Antibody Fv variants against a polymerase nucleotidyl transferase domain-containing protein

The target was a polymerase nucleotidyl transferase domain-containing protein: MSLKLQVNLQTAKLAEFSRRYGVRELSLFGSVLRGDFRPDSDIDVLVDFEPNAQHSLYDLVRMEEELGALFGRKVDLVEKSGLRNPFRRHEILRTRQVIFAA

The starting Fv, numbered sequentially along its heavy (H:) and light (L:) chains, was: VH: QVQLVQSGAEVKKPGASVKVSCKASGYTLTDYMINWMRQAPGQGLEWMGWIQPFLDLTTYADKFQGRVTFTLDTSISTAYMELSRLRSDDTAVYYCARGGDEKGGPYLYYWGQGTLVTVSS VL: DVVMTQSPLSLPVTLGQPASISCRSSQSLLYSKGKNYLHWYLQKPGQSPQLLIYLASKRASGVPDRFSGSGSGTDFTLKISRVEAEDVGVYYCMQTLPPKRTFGQGTKLEIK

Folding the sequences together gives this model.
Amino acid sequence: MSLKLQVNLQTAKLAEFSRRYGVRELSLFGSVLRGDFRPDSDIDVLVDFEPNAQHSLYDLVRMEEELGALFGRKVDLVEKSGLRNPFRRHEILRTRQVIFAA
Amino acid sequence: QVQLVQSGAEVKKPGASVKVSCKASGYTLTDYMINWMRQAPGQGLEWMGWIQPFLDLTTYADKFQGRVTFTLDTSISTAYMELSRLRSDDTAVYYCARGGDEKGGPYLYYWGQGTLVTVSS
Amino acid sequence: DVVMTQSPLSLPVTLGQPASISCRSSQSLLYSKGKNYLHWYLQKPGQSPQLLIYLASKRASGVPDRFSGSGSGTDFTLKISRVEAEDVGVYYCMQTLPPKRTFGQGTKLEIK
């Protein structure tokens, strides 16, 4: 039996998720892209909100939980606007895989 | 022991498609990325893309975007690369490869034996 | 995309002499935990490629210690301290800075 996800992450559930939370772009980064991703590794997700999006810290927790359910793995959600270290921000942005863009 | 065994040589005509299989043993297919490469006769190695099996997430080299598709059948521990609209310059040996066992990352440690695909006009 | 440039492309060497192969990238390969995501492979005639050096300087299991890798950022070197007949083949560097990978053009090592 195939274990691959049946949902196209960019066309169905990610689009609905992104519309609900005002998301402009979702990206994966970190170990899931490096090849050192372990079965117990968290999935690092970068979220870039629409300029006028308003969200609470509670929304961020809910987003992590919803993405976690979608991916079947714990998600660490990072806001693009919260990347204060310019070297880390540059590294993430040049090495990310975009999985949704509005 | 980790082993990647690929399907046999194929001869195709221009315009056709080819689907190369890569059967994994000695580990759980969904735990590691599979990379696909090719090598035209007398030429260098060329990266075609990778698939992250757990997420069914793919990345393709720009040159192959729109012509290549990576898929999996986890029930038989097998990865597939399908290349469509074949041209004579797609004649090459195609390889699948996986990274090392430890946190060693994306360096390709285990390689399949290669699959020769010949496209003759 | 990250461009990888190897030199020389052809390397005739006398048995027992040292050899050196250069690889340059169009952008820094320093990445996660300060490691250089640059790797070296040897493809012997008629064989699949085999890993020699990973993360710029680490030898893969079973690789003789006459092979060494060095460099950081954009400039990398593979050295063979004393070339043996079994070292004949094509050497490739490869970068693995996500999300894509790029090979160098290859360096064909031959015994003259």

All structures and effects on binding were computed predictions, not measurements.

The first step, L:Pro98Leu in CDR-L3, greatly increased predicted affinity. The starting Fv could not be placed reliably on the target, whereas this variant took up a defined position with L:Leu98 against target Thr95. Leucine may have supplied a better nonpolar contact, or removing proline may have freed the loop backbone. The variant became the parent, the best design so far and the one on which further swaps were made.

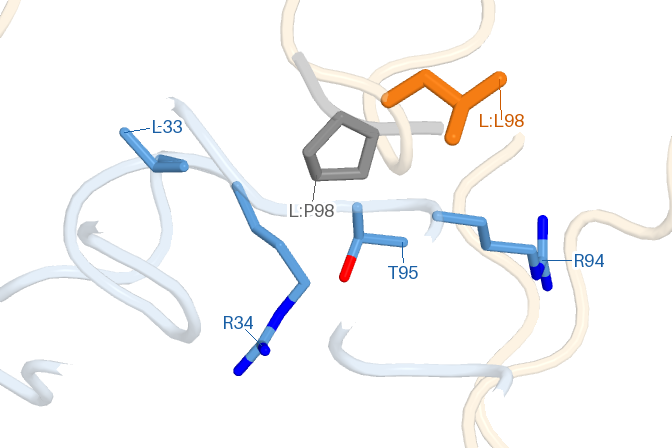
L:Pro98Leu is shown with the old side chain in gray, the new one in orange, and target Leu33, Arg34, Arg94 and Thr95 in blue. Each close-up shows one of several predicted models, with close polar atoms joined by dashes; the description keeps to bonds found in a majority of the models.

L:Ser32Lys/Leu97Tyr scored far below the parent and was dropped. In CDR-L1, L:Ser32 had hydrogen-bonded to target Glu91 through both backbone and side chain, while L:Leu97 in CDR-L3 had rested on target Arg34 and Thr95. With the larger residues, no dependable complex was predicted. Lysine might seem a natural partner for glutamate, but it probably could not reproduce serine's short-range geometry. Either swap could have been responsible.

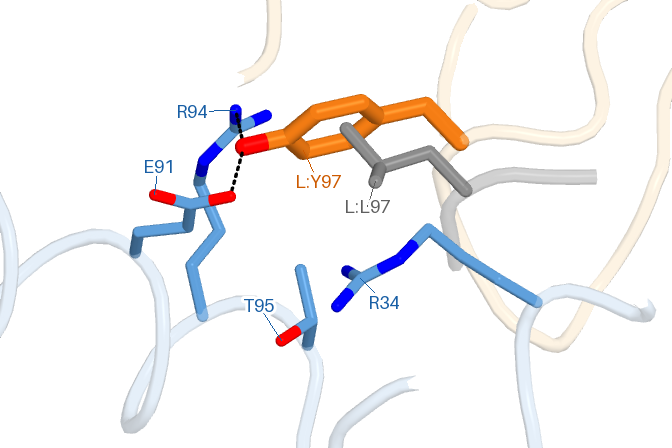
L:Leu97Tyr is shown with target Arg34, Glu91, Arg94 and Thr95.

H:Gly105Ala/L:Ser28Asp was predicted to be strongly deleterious and was not kept. H:Gly105 in CDR-H3 had only grazed target Gly35 and Asp36, and the backbone of L:Ser28 in CDR-L1 had hydrogen-bonded to target Arg94. Afterward, the placement of the Fv was uncertain. These contacts did not explain so large a loss, although CDR-H3 may have needed a conformation that only glycine adopts easily.

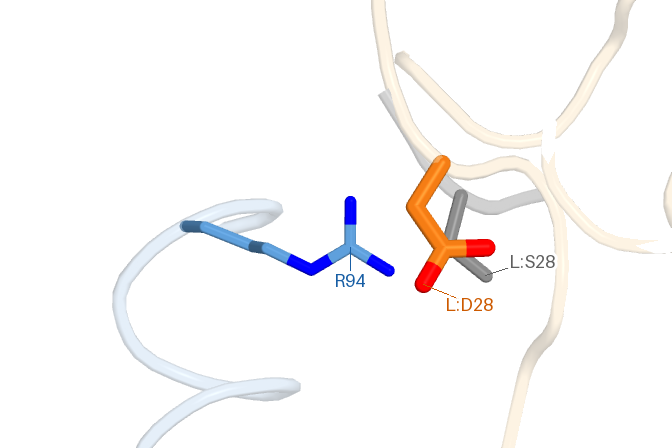
L:Ser28Asp is shown beside target Arg94.

With H:Leu55Lys/Thr59Val, both in CDR-H2, predicted affinity stayed about the same. H:Leu55 had touched target Ile43 and Phe71, and lysine kept the Phe71 contact, presumably through its aliphatic stem. H:Thr59 had hydrogen-bonded to target Gln97, whereas valine, similar in shape but lacking the hydroxyl, simply lay against it. The parent was retained.

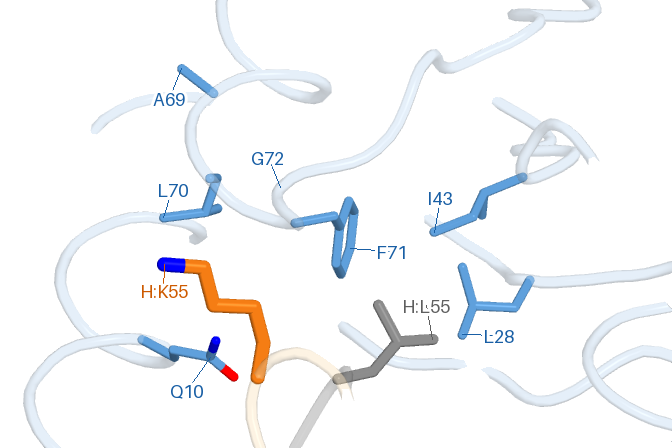
H:Leu55Lys is shown among target residues including Gln10, Leu28, Ile43 and Phe71.

L:Tyr31Asp in CDR-L1 was predicted to be neutral. The tyrosine had hydrogen-bonded to target Arg34 and packed against both Arg34 and Glu91. Aspartate gave these up and put a negative charge near target Glu91, while L:Tyr37 lost its packing against target Asp36. The contacts did not reveal why this cost so little, and the parent stayed as it was.

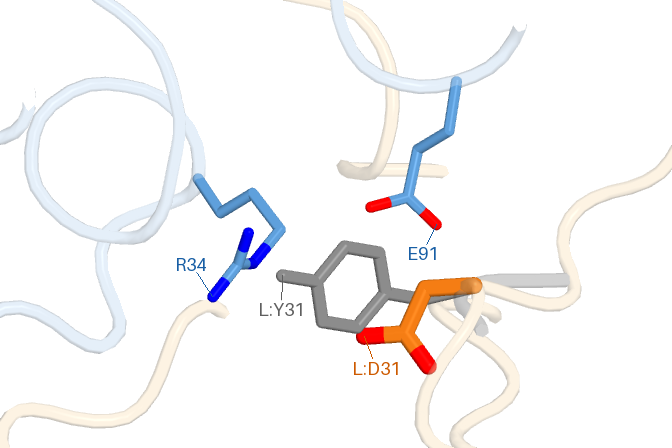
L:Tyr31Asp is shown with target Arg34 and Glu91.

The modelled interaction got weaker with H:Leu55Tyr. Tyrosine kept leucine's contacts with target Ile43 and Phe71, reached target Val32, Phe37 and Arg73 as well, and hydrogen-bonded to that arginine. A wider footprint was thus no guarantee of a gain. Since leucine and flexible lysine were both accommodated here, the rigid ring may have been an awkward fit. The swap was set aside.

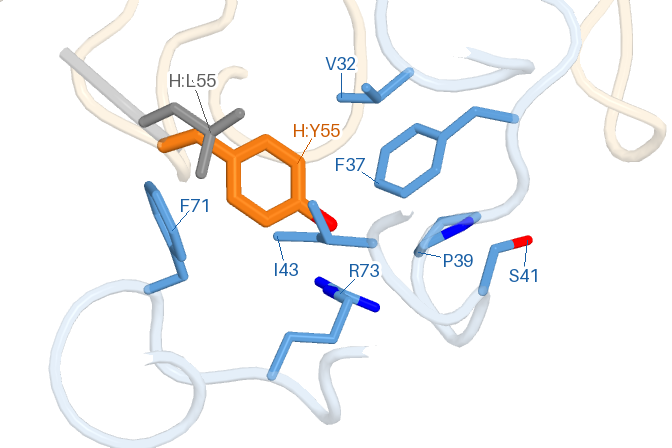
H:Leu55Tyr is shown among target residues including Val32, Phe37, Ile43, Phe71 and Arg73.

The CDR-L1 pair L:Leu30Phe/Tyr37Gly was expected to hurt binding badly and was discarded. L:Leu30 had made only glancing contact with target Glu91 and Arg94, but L:Tyr37 had packed against and hydrogen-bonded to target Arg34 and Asp36. The variant had no well-defined binding mode. Loss of the tyrosine seemed the likelier cause, though this step did not separate the swaps.

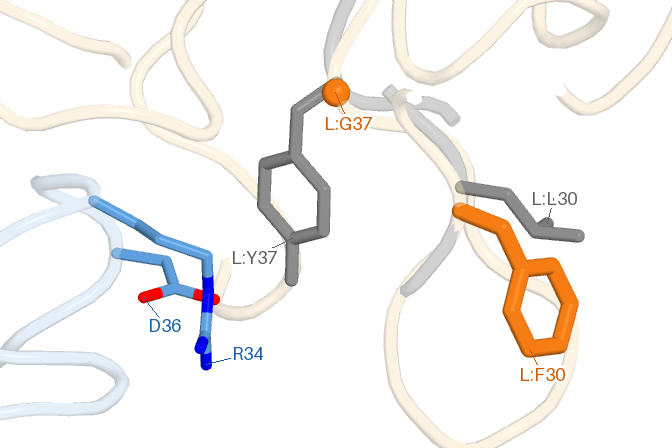
L:Tyr37Gly and L:Leu30Phe are shown with target Arg34 and Asp36.

L:Leu97Asp decreased predicted affinity. It traded leucine's packing against target Arg34 and Thr95 for a salt bridge to target Arg94, and the backbone hydrogen bond from L:Ser28 to that arginine disappeared. The new charge pair apparently did not repay what it displaced, so leucine stayed.

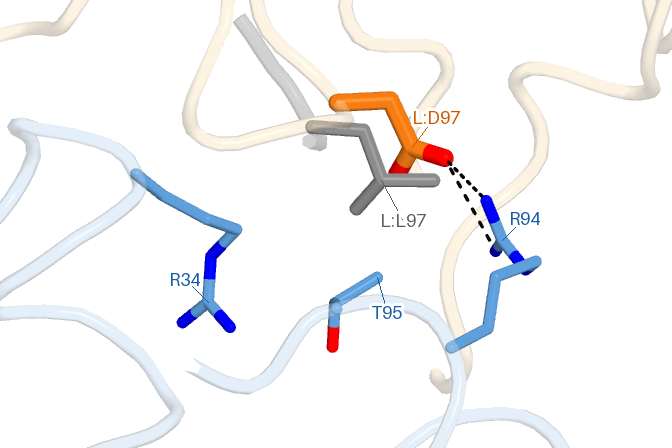
L:Leu97Asp is shown with target Arg34, Arg94 and Thr95.

H:Phe54Trp/L:Leu98Asp scored far below the parent, and neither swap was carried forward. H:Phe54 in CDR-H2 had leaned on target Arg73, and L:Leu98 on target Thr95, but the variant could not be positioned with confidence. Together with the first step, this suggested a need for leucine at L:98, although the bulkier tryptophan may also have contributed.

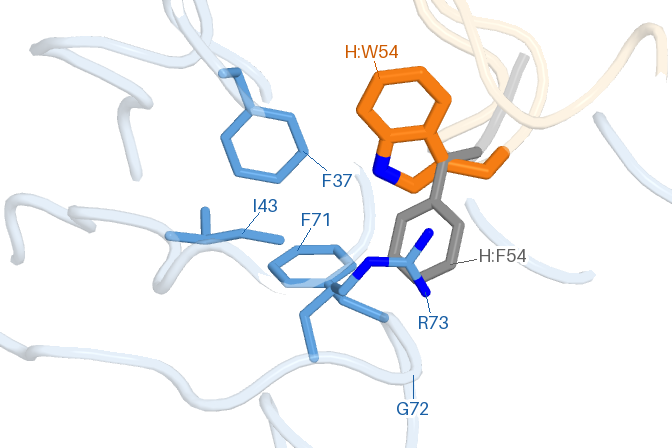
H:Phe54Trp is shown with target Phe37, Ile43, Phe71, Gly72 and Arg73.

H:Asp56Val/L:Tyr31Asp was predicted to be beneficial. In CDR-H2, H:Asp56 had sat against Leu3 and Val7 of a target helix, and valine kept those contacts while adding target Gln6. L:Asp31 again gave up the tyrosine's contacts and lay near the like charge of target Glu91. Because that swap alone had been neutral on the same parent, the gain probably came from valine, which suits a nonpolar surface better than a carboxylate does. Both swaps entered the new parent.

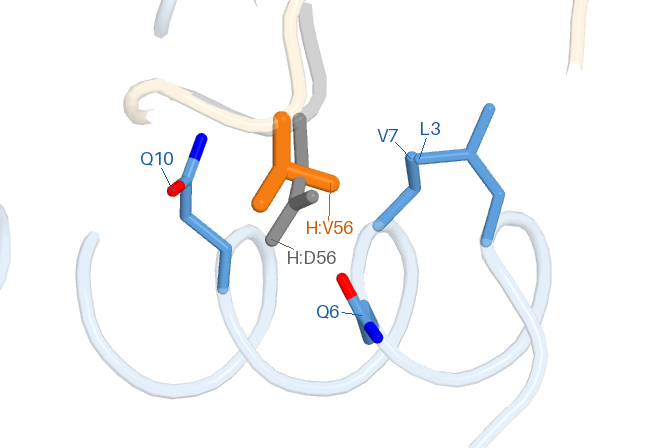
H:Asp56Val is shown with target Leu3, Gln6, Val7 and Gln10.

Predicted affinity decreased sharply with L:Tyr37Asp, which was not kept. Tyrosine had hydrogen-bonded to target Arg34 and Asp36 and lain along Arg34, whereas aspartate made no lasting contact. It was probably too short, and target Asp36 may have repelled it. The heavy chain's contacts shifted too: H:Phe54, H:Leu55 and H:Pro106 lost interactions with target Ile43, Gln10 and Asp36, respectively. New ones from H:Leu57 to target Leu28 and from H:Gly105 to target Gly35 did not compensate.

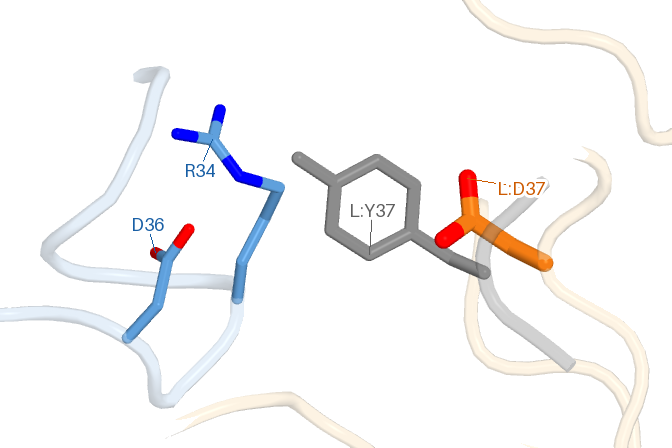
L:Tyr37Asp is shown with target Arg34 and Asp36.

H:Gln52Ile in CDR-H2 made the modelled interaction stronger and gave a new parent. Glutamine had touched target Val32 and hydrogen-bonded to its backbone. Isoleucine lost that bond but nestled against both Val32 and Phe37, suggesting that this target patch preferred a hydrophobic partner. Elsewhere, H:Met33 gained contact with target Phe37, H:Val56 exchanged target Leu3 for Gln10, and L:Leu97 eased away from target Thr95. L:Asp31 also left target Glu91 and formed a salt bridge with target Arg34, so some of the benefit may have been indirect.

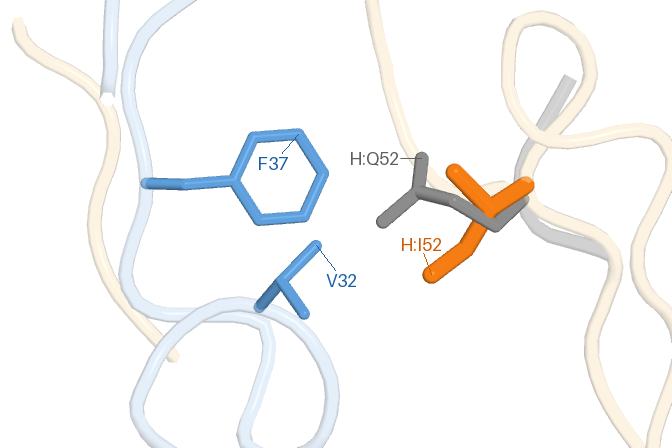
H:Gln52Ile is shown with target Val32 and Phe37.

H:Ile52Glu was predicted to be highly deleterious. Where isoleucine had covered target Val32 and Phe37, glutamate left no trustworthy model of the complex. The similarly sized glutamine had been tolerated, so the likely problem was burying a charge against nonpolar side chains. Isoleucine was retained.

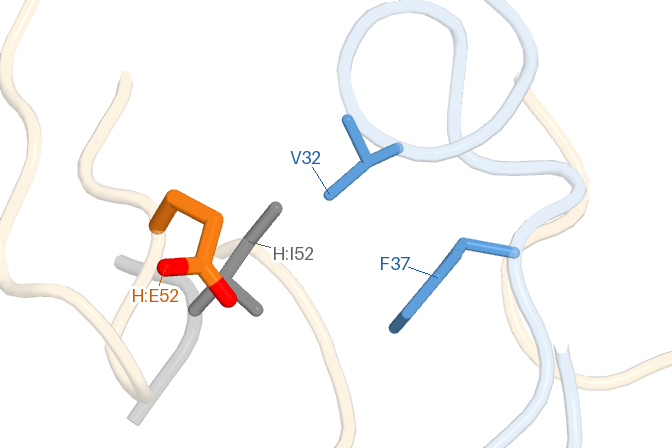
H:Ile52Glu is shown with target Val32 and Phe37.

L:Gln27Glu in CDR-L1 scored about level with the parent and was not adopted. A hydrogen bond to target Arg94 became a salt bridge, while L:Asp31 again came close to target Glu91. The attraction and repulsion may have cancelled, or the salt bridge may have been worth little more than the bond it replaced.

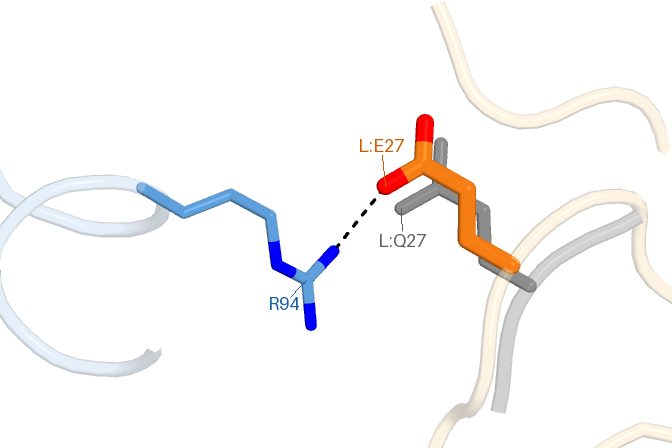
L:Gln27Glu is shown beside target Arg94.

L:Leu97Phe was expected neither to help nor to hurt. In this parent, leucine only brushed target Arg34, Arg94 and Thr95. Phenylalanine packed against target Arg34, Glu91 and Thr95 and made a backbone hydrogen bond to Arg34. However, H:Ile52 lost contact with target Val32, and L:Tyr37 lost its hydrogen bond to target Arg34, which plausibly offset the local gain. The parent was unchanged.

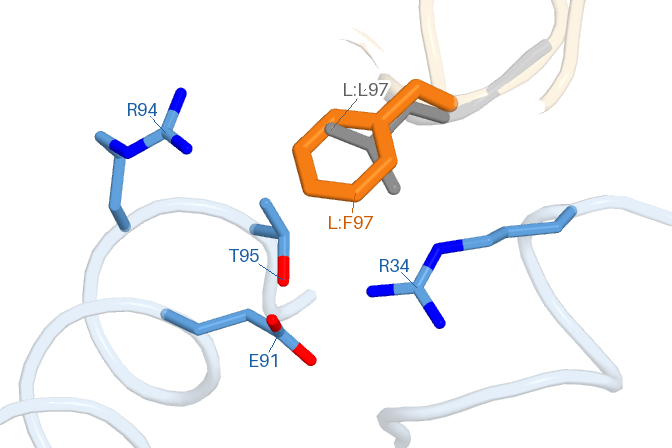
L:Leu97Phe is shown with target Arg34, Glu91, Arg94 and Thr95.

With H:Ile52Gly/L:Asp31Glu, the modelled interaction got much weaker, and the pair was dropped. Glycine made no stable contact where isoleucine had met target Val32 and Phe37. L:Glu31 kept the salt bridge to target Arg34 and added packing there, but also approached target Glu91. In the heavy chain, H:Asp31 lost its salt bridge to target Arg73, H:Leu55 lost its backbone bond to target Gln10, and H:Met33 moved from target Phe37 to Leu33. An unfilled hydrophobic site at H:52 would fit the other results there, though the swaps were not tested separately.

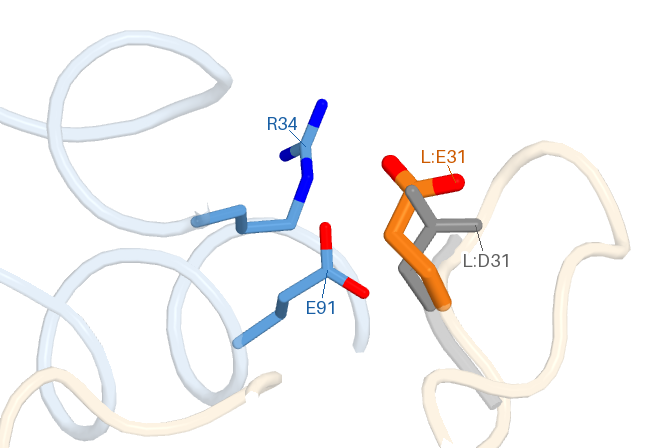
L:Asp31Glu is shown with target Arg34 and Glu91.

The best design overall carried H:Gln52Ile/Asp56Val and L:Tyr31Asp/Pro98Leu. It scored far above the start and had a confidently predicted interface.

Its sequence was: VH: QVQLVQSGAEVKKPGASVKVSCKASGYTLTDYMINWMRQAPGQGLEWMGWIIPFLVLTTYADKFQGRVTFTLDTSISTAYMELSRLRSDDTAVYYCARGGDEKGGPYLYYWGQGTLVTVSS VL: DVVMTQSPLSLPVTLGQPASISCRSSQSLLDSKGKNYLHWYLQKPGQSPQLLIYLASKRASGVPDRFSGSGSGTDFTLKISRVEAEDVGVYYCMQTLLPKRTFGQGTKLEIK

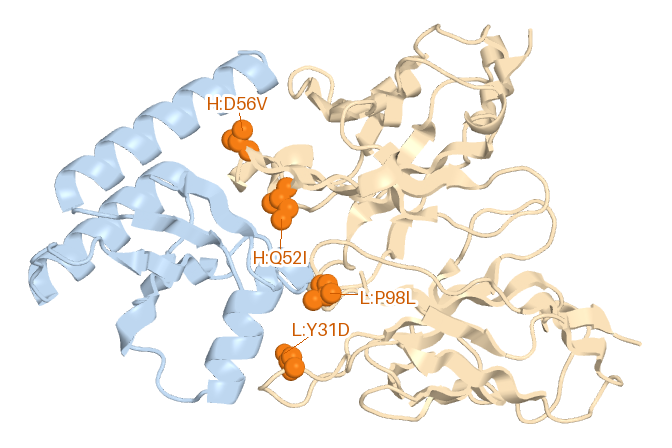
The whole final complex is shown with the target in pale blue, the Fv in pale orange and the side chains that differ from the start as orange spheres.

On the heavy chain, the predictions favored aliphatic side chains in CDR-H2, with H:Ile52 against target Val32 and Phe37 and H:Val56 against target Gln6, Val7 and Gln10. Beside them, H:Phe54 and H:Leu55 covered target Phe37, Ile43 and Phe71, and H:Asp31 paired with target Arg73. On the light chain, they favored leucine at L:98 against target Thr95 and tyrosine at L:37, spanning target Arg34 and Asp36. The small, polar L:Ser32 held target Glu91. L:27 and L:31 were more permissive, and L:97 accepted either leucine or phenylalanine.

The predictions disfavored acidic side chains at H:52, L:37 and L:97, and probably at H:56 and L:98. They also disfavored proline at L:98, tyrosine at H:55 and, judging only from paired swaps, glycine at H:52 or L:37. Matching the target's nonpolar patches with moderately sized hydrophobic residues did more for predicted affinity than adding larger rings or salt bridges to target Arg94.